# Mutations at an antibody interface with Immunity protein 22

The target is Immunity protein 22 from Bacillaceae.

Target sequence: MEKQGMVSIWLGNIKTQNQLEKYVNLTYDEDGESIPSKFFVDFSIDMDETDEDFIEKAVLEEKSDNISALLEGCSYEEIILPKIRGYVNVNKLYNAVILIYNFEYEDLVNSFEDFDYITSTSYLQ

Starting antibody Fv, numbered sequentially along each chain: VH: QITLKESGPTLVKPTQTLTLTCTFSGFSLRWSNVRFSWIRQPPGKALEWLALIDRDDNVHNNPSLKSRLTVTKDTSKNQVVLTMTNMDPVDTATYYCARNLIFYILAYWGQGTLVTVSS VL: DIQMTQSPSSLSTSVGDRVTITCRASQGINNRLAWYQQKPGKAPKLLIYEASNLESGVASRFSGSGSGTDFTFTISSLQPEDVATYFCQQGYSSPFTFGQGTKLEIK

Predicted complex (target, then binder):
């Protein structure tokens, strides 16, 4: 659901930043209509409820099971981390992060291949 | 701590080319939506958005200045560079660089540098 | 380009008063609006983003509302340190244009 002030978080494993970009980024047909990426299809995300300009993603050089390291440098990190550290338990090593701002994922798909939905939280103070 | 600082000449003559450098630190460039903006403000007047450069060096320029602006980034030096050709006294302004959060949101600003264009 | 028109251009009022500043877009911009405060000789400071979201560390007396074309910025109780020029900015499409500013002074 499109939801102002919410951010939805996925963690996963992928080899390169370019591969993450290809996995997540929307493309456009000849009429200018958005084509959902594999990420959107895998997690059954309605792209009309999202804004591609509000997607952040990154690949780390080394895998980590530390949520603070995984989210380091994301927009509004200083608000997001305190809200989730108390209940998010990362028990796997991940090297990839996907964030969708102004979107609350309804947890339709918990995991697909190398990516896991982790949580949604507020990035508002 | 995120910081941005503008540097370059404070006085240029009409018709000269202005080159300003924004040196930044304190954040990762790995995030796909890392964006930098240039904004200017003539003395006592409104802010004018000039350009944006994203992580992949795609540039969006203010159409009114498009032929005069070049924005580049050197990530090895933590620098974003604005070049503006054919300076005129009306271009006298404080020039700011800023880092965008979530697309258009200018959350972090440099202190600005005043550029005076006069003969 | 999307034109942003602020009202009033200047405002003089008393400490403790409620201050209201409006911003109108020349076309629909959804909620893609930010408000900035600028004190003399300083860079602008972000106060409000996405029309109504309060930036971290900003006092709760500041608020924003609106969507589409008509937006409002409010200071619930004016403080001496709020003397500044306030700007709106649309973030719907580039160029991300600013309003002309509202200079706020204390009587």
């Amino acid at each position: 659901m499109e939801k102002q002030g919410m951010v939805s978080i996925w963690l996963g494993n992928i080899k390169t930043q370019n591969q993450l970009e290809k996995y997540v980024n929307l493309t456009y047909d000849e009429d200018g209509e958005s084509i959902p990426s594999k990420f959107f299809v895998d997690f059954s995300i309605d792209m009309d409820e999202t804004d591609e300009d509000f997607i952040e993603k990154a690949v780390l050089e080394e895998k980590s099971d530390n949520i603070s390291a995984l989210l380091e440098g994301c927009s509004y990190e200083e608000i997001i981390l305190p809200k989730i550290r108390g209940y998010v338990n990362v028990n796997k090593l991940y090297n990839a992060v996907i964030l969708i701002y102004n979107f609350e994922y309804e947890d339709l798909v918990n995991s697909f291949e190398d990516f896991d939905y982790i949580t949604s939280t507020s990035y508002l103070q | 701590q995120i910081t941005l600082k503008e540097s370059g000449p404070t006085l240029v003559k009409p018709t000269q080319t202005l080159t300003l450098t924004c040196t930044f630190s304190g954040f990762s460039l790995r995030w796909s939506n890392v964006r930098f903006s240039w904004i200017r403000q003539p003395p006592g007047k409104a802010l004018e958005w000039l350009a944006l450069i994203d992580r992949d060096d795609n540039v969006h320029n203010n159409p009114s200045l498009k032929s005069r602006l070049t924005v580049t980034k050197d990530t090895s030096k933590n620098q974003v560079v604005l070049t503006m050709t054919n300076m005129d006294p009306v271009d006298t302004a404080t020039y700011y660089c800023a880092r965008n959060l979530i697309f258009y949101i200018l959350a972090y600003w440099g202190q600005g540098t005043l550029v005076t264009v006069s003969s | 380009d999307i034109q942003m028109t602020q009202s009033p251009s200047s405002l003089s009022t008393s400490v403790g008063d409620r201050v209201t500043i409006t911003c109108r877009a020349s076309q629909g911009i959804n909620n893609r609006l930010a408000w900035y405060q600028q004190k003399p000789g300083k860079a602008p400071k972000l106060l409000i983003y996405e029309a109504s979201n309060l930036e971290s560390g900003v006092a709760s007396r500041f608020s924003g509302s609106g969507s589409g074309t008509d937006f409002t910025f409010t200071i619930s109780s004016l403080q001496p340190e709020d003397v500044a020029t306030y700007f709106c900015q649309q973030g719907y499409s580039s160029p991300f244009t600013f309003g002309q500013g509202t200079k706020l002074e204390i009587k």

All structures and binding effects here are computed rather than measured, so they may be mistaken.

## Trial 1: Light-chain N53->R

Light-chain N53, in CDR-L2, hydrogen-bonds to target Q4 and rests against L124. Mutating it to arginine is computed to be unfavorable, so the starting design remains the parent. Arginine still reaches target Q4 but leaves L124, and neighboring contacts with target Y123 and N102 disappear. The longer side chain probably unsettles this patch.

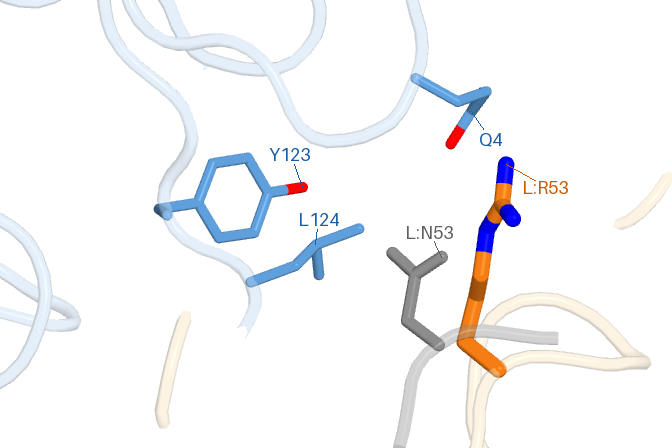
Light-chain N53->R, with the old side chain gray, the new one orange, and target Q4, Y123 and L124 blue. The close-ups each come from a single predicted structure, whose polar contacts are dashed; a bond that most other predictions lack is treated as absent in the text.

## Trial 2: Light-chain Y49->W and E50->K

Light-chain framework residue Y49 lies against target Y76 and Y123, while light-chain E50 touches target F54 and hydrogen-bonds to N102 and, through its backbone, Q4. Together the mutations are predicted to be severely damaging and are dropped. No reliable pose emerges, so added bulk and charge reversal both remain suspects.

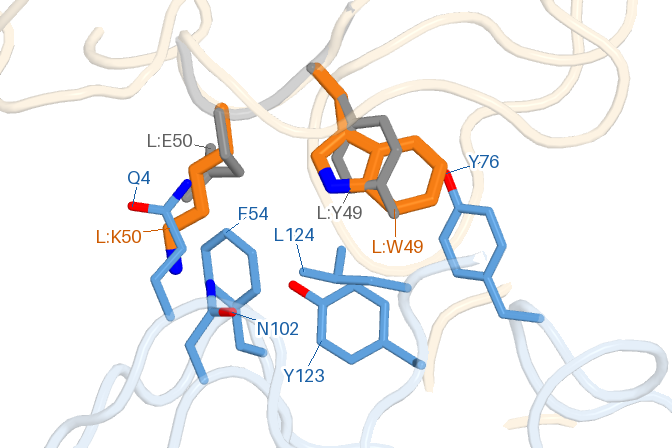
Light-chain Y49->W and E50->K laid onto the parent's pose, near target Q4, F54, Y76, N102 and Y123.

## Trial 3: Light-chain S56->G

In CDR-L2, light-chain S56 hydrogen-bonds to target Q125. Glycine is predicted to be tolerated, without displacing the parent. Its backbone bonds to the same residue, which may make the hydroxyl dispensable. The bond between light-chain E50 and target N102 is lost at no evident cost.

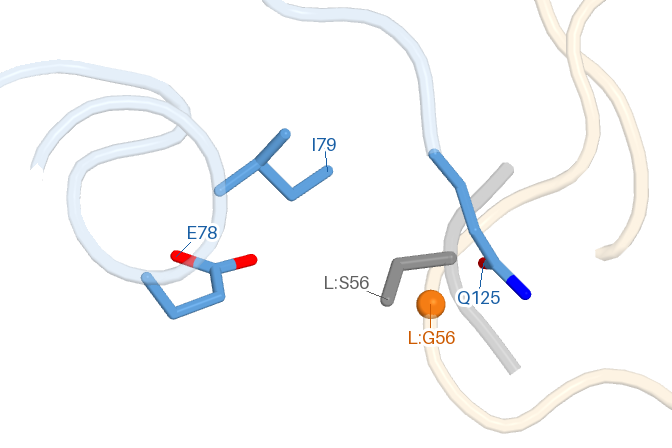
Light-chain S56->G with target E78, I79 and Q125.

## Trial 4: Heavy-chain W31->R and light-chain N53->R

Heavy-chain W31, in CDR-H1, nestles among target E56, K57, A58, L71 through C74, V97 and L99, bonding to the E72 backbone. Light-chain N53 contacts target Q4 and L124. The double mutation is computed to be strongly unfavorable, and the parent stays. The model cannot place this variant confidently. Charge in the tryptophan's largely nonpolar pocket is plausibly costly, but the light-chain mutation already hurts alone.

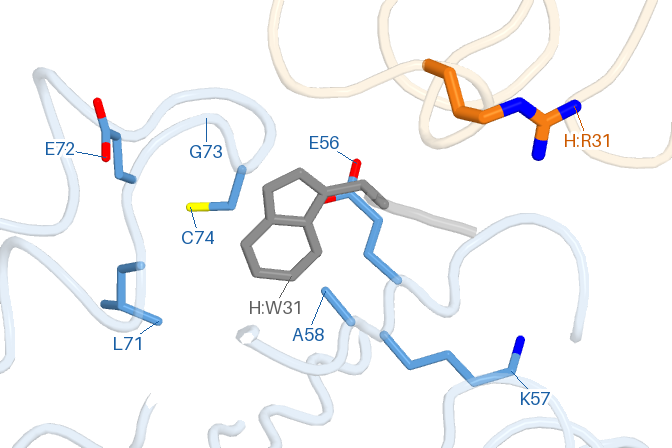
Heavy-chain W31->R laid onto the parent's pose, among target E56 to A58 and L71 to C74.

## Trial 5: Heavy-chain N33->S and R55->G

Heavy-chain N33, in CDR-H1, touches and hydrogen-bonds to target E56. Heavy-chain R55, in CDR-H2, leans on target Q17 and forms a salt bridge with E21. This pair of mutations is predicted to be highly advantageous, giving a new parent.

Serine preserves the target E56 contacts, while glycine makes no lasting contact. Heavy-chain F103 gains packing against target Y101, N102 and Y123, although light-chain R32 loses its salt bridge to target D51. Smaller side chains may let CDR-H3 settle better, but this trial cannot separate the mutations.

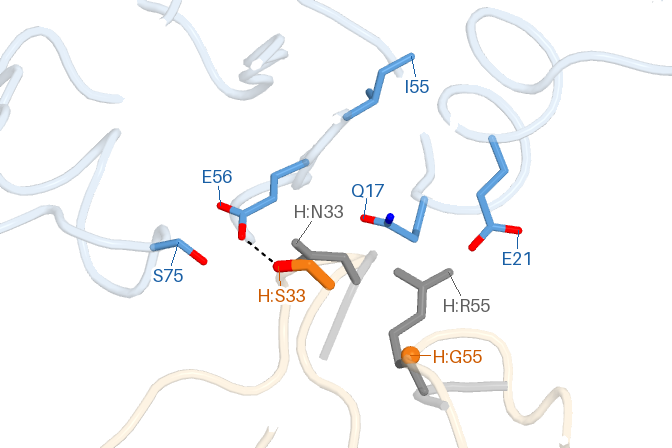
Heavy-chain N33->S and R55->G with target Q17, E21 and E56.

## Trial 6: Heavy-chain D56->I

Heavy-chain D56 holds a negative charge in CDR-H2 close to target E21. Isoleucine is computed to be neutral and is not kept. It packs against that glutamate and removes the like-charge pairing, so any repulsion there seems to cost little.

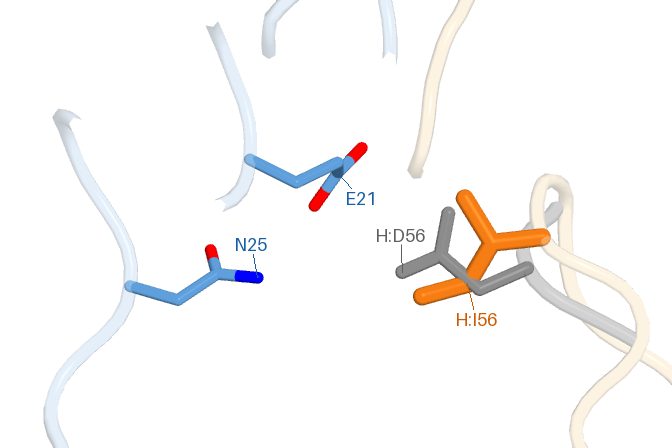
Heavy-chain D56->I beside target E21 and N25.

## Trial 7: Light-chain R32->Y

In the parent, light-chain R32 of CDR-L1 lies against target F54. Tyrosine here is predicted to be damaging and is set aside. It touches the same ring, but heavy-chain I105 loses contact with target Y76, suggesting an indirect disturbance of CDR-H3.

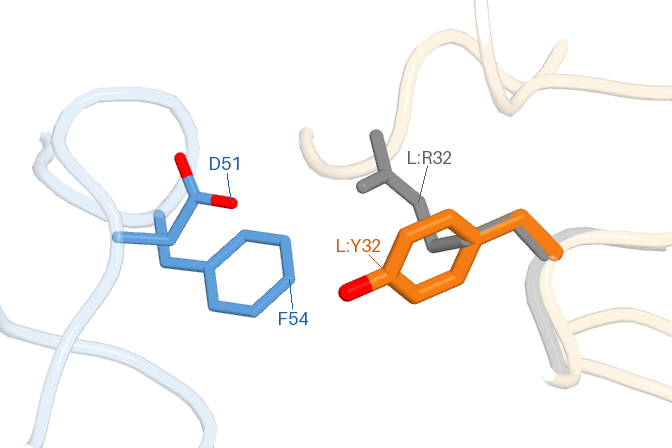
Light-chain R32->Y with target D51 and F54.

## Trial 8: Heavy-chain W31->G

Heavy-chain W31 occupies the pocket lined by target A58, L71, V97 and L99. Removing its side chain is computed to be unfavorable, and tryptophan stays. Glycine offers only a backbone hydrogen bond to target Q17. New salt bridges join heavy-chain R35 to target E56 and heavy-chain D56 to target K57, but apparently cannot repay the lost packing.

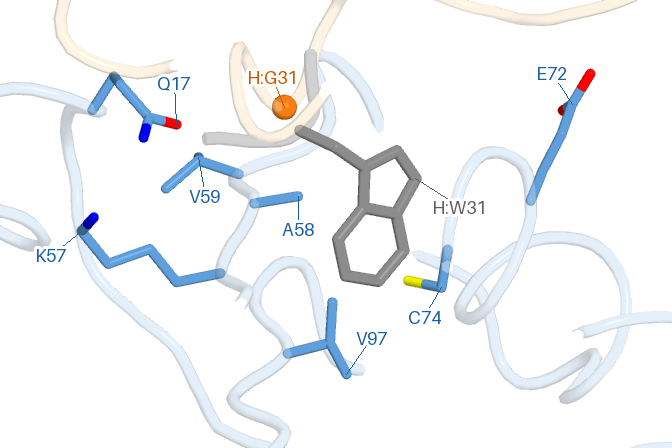
Heavy-chain W31->G with target Q17, K57, A58, C74 and V97.

## Trial 9: Heavy-chain D56->R

This mutation reverses the charge of heavy-chain D56, next to target E21. It is predicted to be tolerated, with no gain over the parent, which stands. Arginine forms a salt bridge with target E21, hydrogen-bonds to N18 and touches Q17. These contacts do not explain the flat result, though desolvating and ordering a long side chain might offset them.

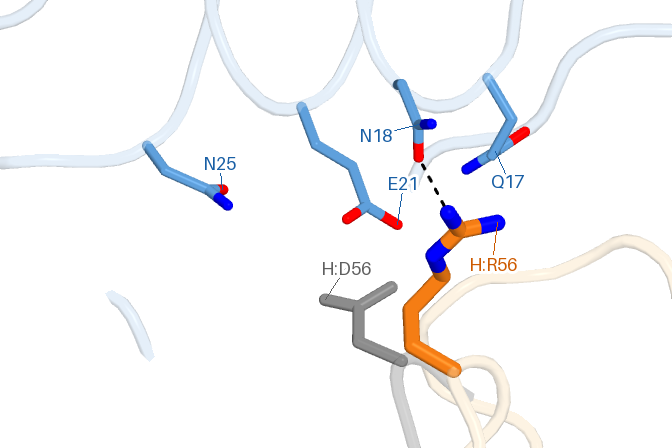
Heavy-chain D56->R with target Q17, N18, E21 and N25.

## Trial 10: Light-chain N53->Y

Light-chain N53 now touches only target L124. The mutation to tyrosine is computed to be strongly unfavorable and is discarded. The ring lies against target Q4 and L124, but light-chain E50 loses its bonds to target N102 and Y123, and heavy-chain I105 leaves target Y76. As with arginine, bulk here appears to disrupt the neighbors.

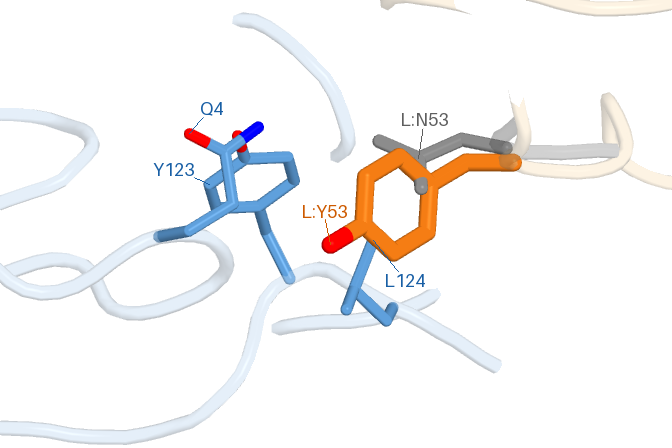
Light-chain N53->Y with target Q4, Y123 and L124.

## Trial 11: Light-chain E50->I

The parent's light-chain E50 hydrogen-bonds to target Q4, N102 and Y123. Replacing it with isoleucine is predicted to be very damaging, so glutamate remains. Isoleucine merely grazes target Y123, and other binder contacts with target Y76 and Y123 fall away. A branched hydrocarbon presumably cannot support this polar network.

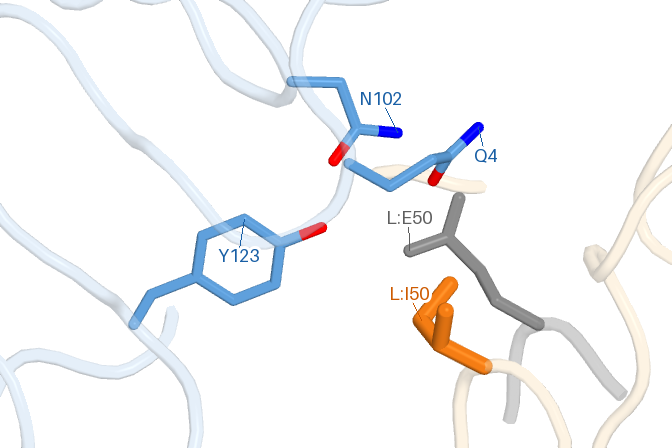
Light-chain E50->I with target Q4, N102 and Y123.

## Trial 12: Heavy-chain S33->F

Heavy-chain S33 touches and hydrogen-bonds to target E56. Phenylalanine is computed to be about neutral and is not carried forward. Its ring enters the pocket around target A58, C74, V97 and L99, while heavy-chain W31 loses target E56, K57 and A58. One aromatic seems to substitute partly for another, with no net gain.

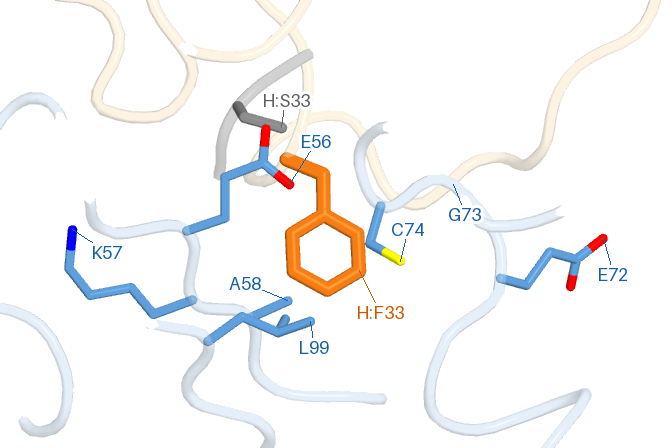
Heavy-chain S33->F, with the parent laid onto the new pose, near target E56, A58, C74 and L99.

## Trial 13: Heavy-chain I105->E

Heavy-chain I105, in CDR-H3, rests against target Y76. Glutamate is computed to be favorable, and this variant becomes the parent. The new residue hydrogen-bonds to that tyrosine, replacing a bond from light-chain E55, and heavy-chain F103 now touches the ring too. Target D53 trades a bond with heavy-chain Y104 for a backbone bond with heavy-chain R35. The gain may come from giving target Y76 polar and aromatic partners in one loop.

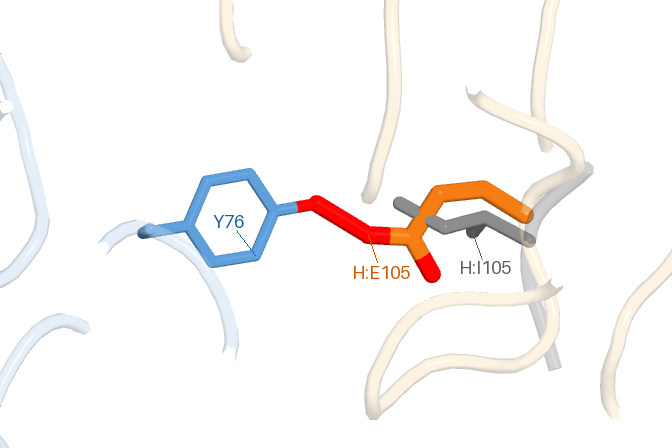
Heavy-chain I105->E beside target Y76.

## Trial 14: Light-chain G91->A

Light-chain G91, in CDR-L3, has no persistent contact with the target. Adding a methyl group is predicted to be tolerated, leaving the parent unchanged. Alanine makes no lasting contact either, which probably explains the indifference.

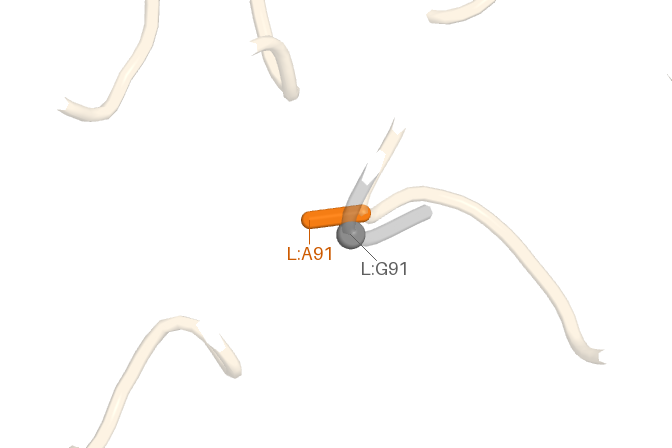
Light-chain G91->A, with no target residue near enough to draw.

## Trial 15: Heavy-chain G55->R

Heavy-chain G55 does not steadily engage the target, and this mutation restores the starting arginine. It is predicted to be advantageous and is kept. Arginine again lies against target Q17 and pairs with E21, apparently outweighing lost contacts at target D53. This points to heavy-chain N33->S as the source of the gain in trial 5, although the background now differs.

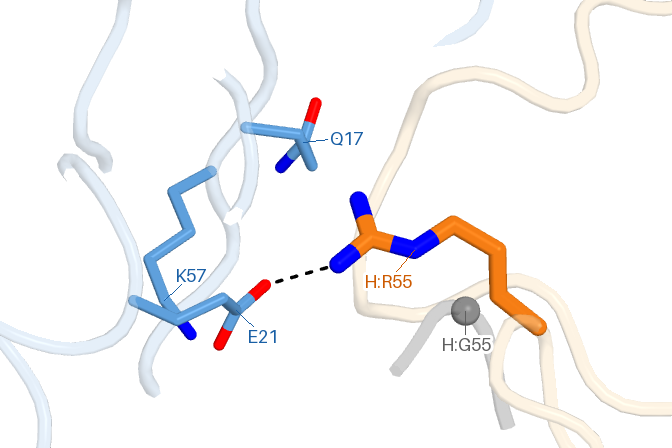
Heavy-chain G55->R with target Q17, E21 and K57.

## The best design and what the predictions favor

The best design comes from trial 15 and differs from the start by heavy-chain N33->S and I105->E. It is computed to be far more favorable than the start, with a confidently modelled interface.

Final sequence: VH: QITLKESGPTLVKPTQTLTLTCTFSGFSLRWSSVRFSWIRQPPGKALEWLALIDRDDNVHNNPSLKSRLTVTKDTSKNQVVLTMTNMDPVDTATYYCARNLIFYELAYWGQGTLVTVSS VL: DIQMTQSPSSLSTSVGDRVTITCRASQGINNRLAWYQQKPGKAPKLLIYEASNLESGVASRFSGSGSGTDFTFTISSLQPEDVATYFCQQGYSSPFTFGQGTKLEIK

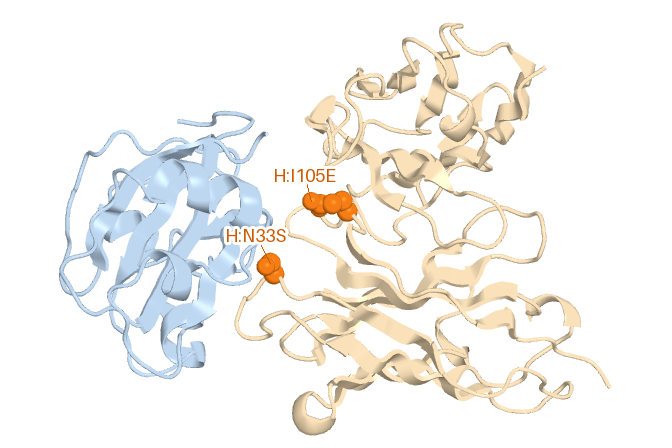
The final complex, with the target pale blue, the binder pale orange, and heavy-chain N33->S and I105->E as orange spheres.

The predictions favor an aromatic, heavy-chain W31, in the pocket around target A58, L71, V97 and L99, with small, polar heavy-chain S33 at target E56. They prefer positively charged heavy-chain R55 opposite target E21. Hydrophobic heavy-chain L101, I102 and F103 cover the target's aromatic patch of F54, Y76, Y101 and Y123, while heavy-chain E105 supplies a hydrogen-bond partner for target Y76.

Near target N102, Y123 and L124, the models favor hydrogen-bonding light-chain E50 and compact light-chain N53. They argue against isoleucine at the former, bulky residues at the latter, tyrosine in place of light-chain R32, and removal of the heavy-chain W31 ring. Heavy-chain position 56 and light-chain positions 56 and 91 accept the mutations tried without benefit, even where new contacts appear.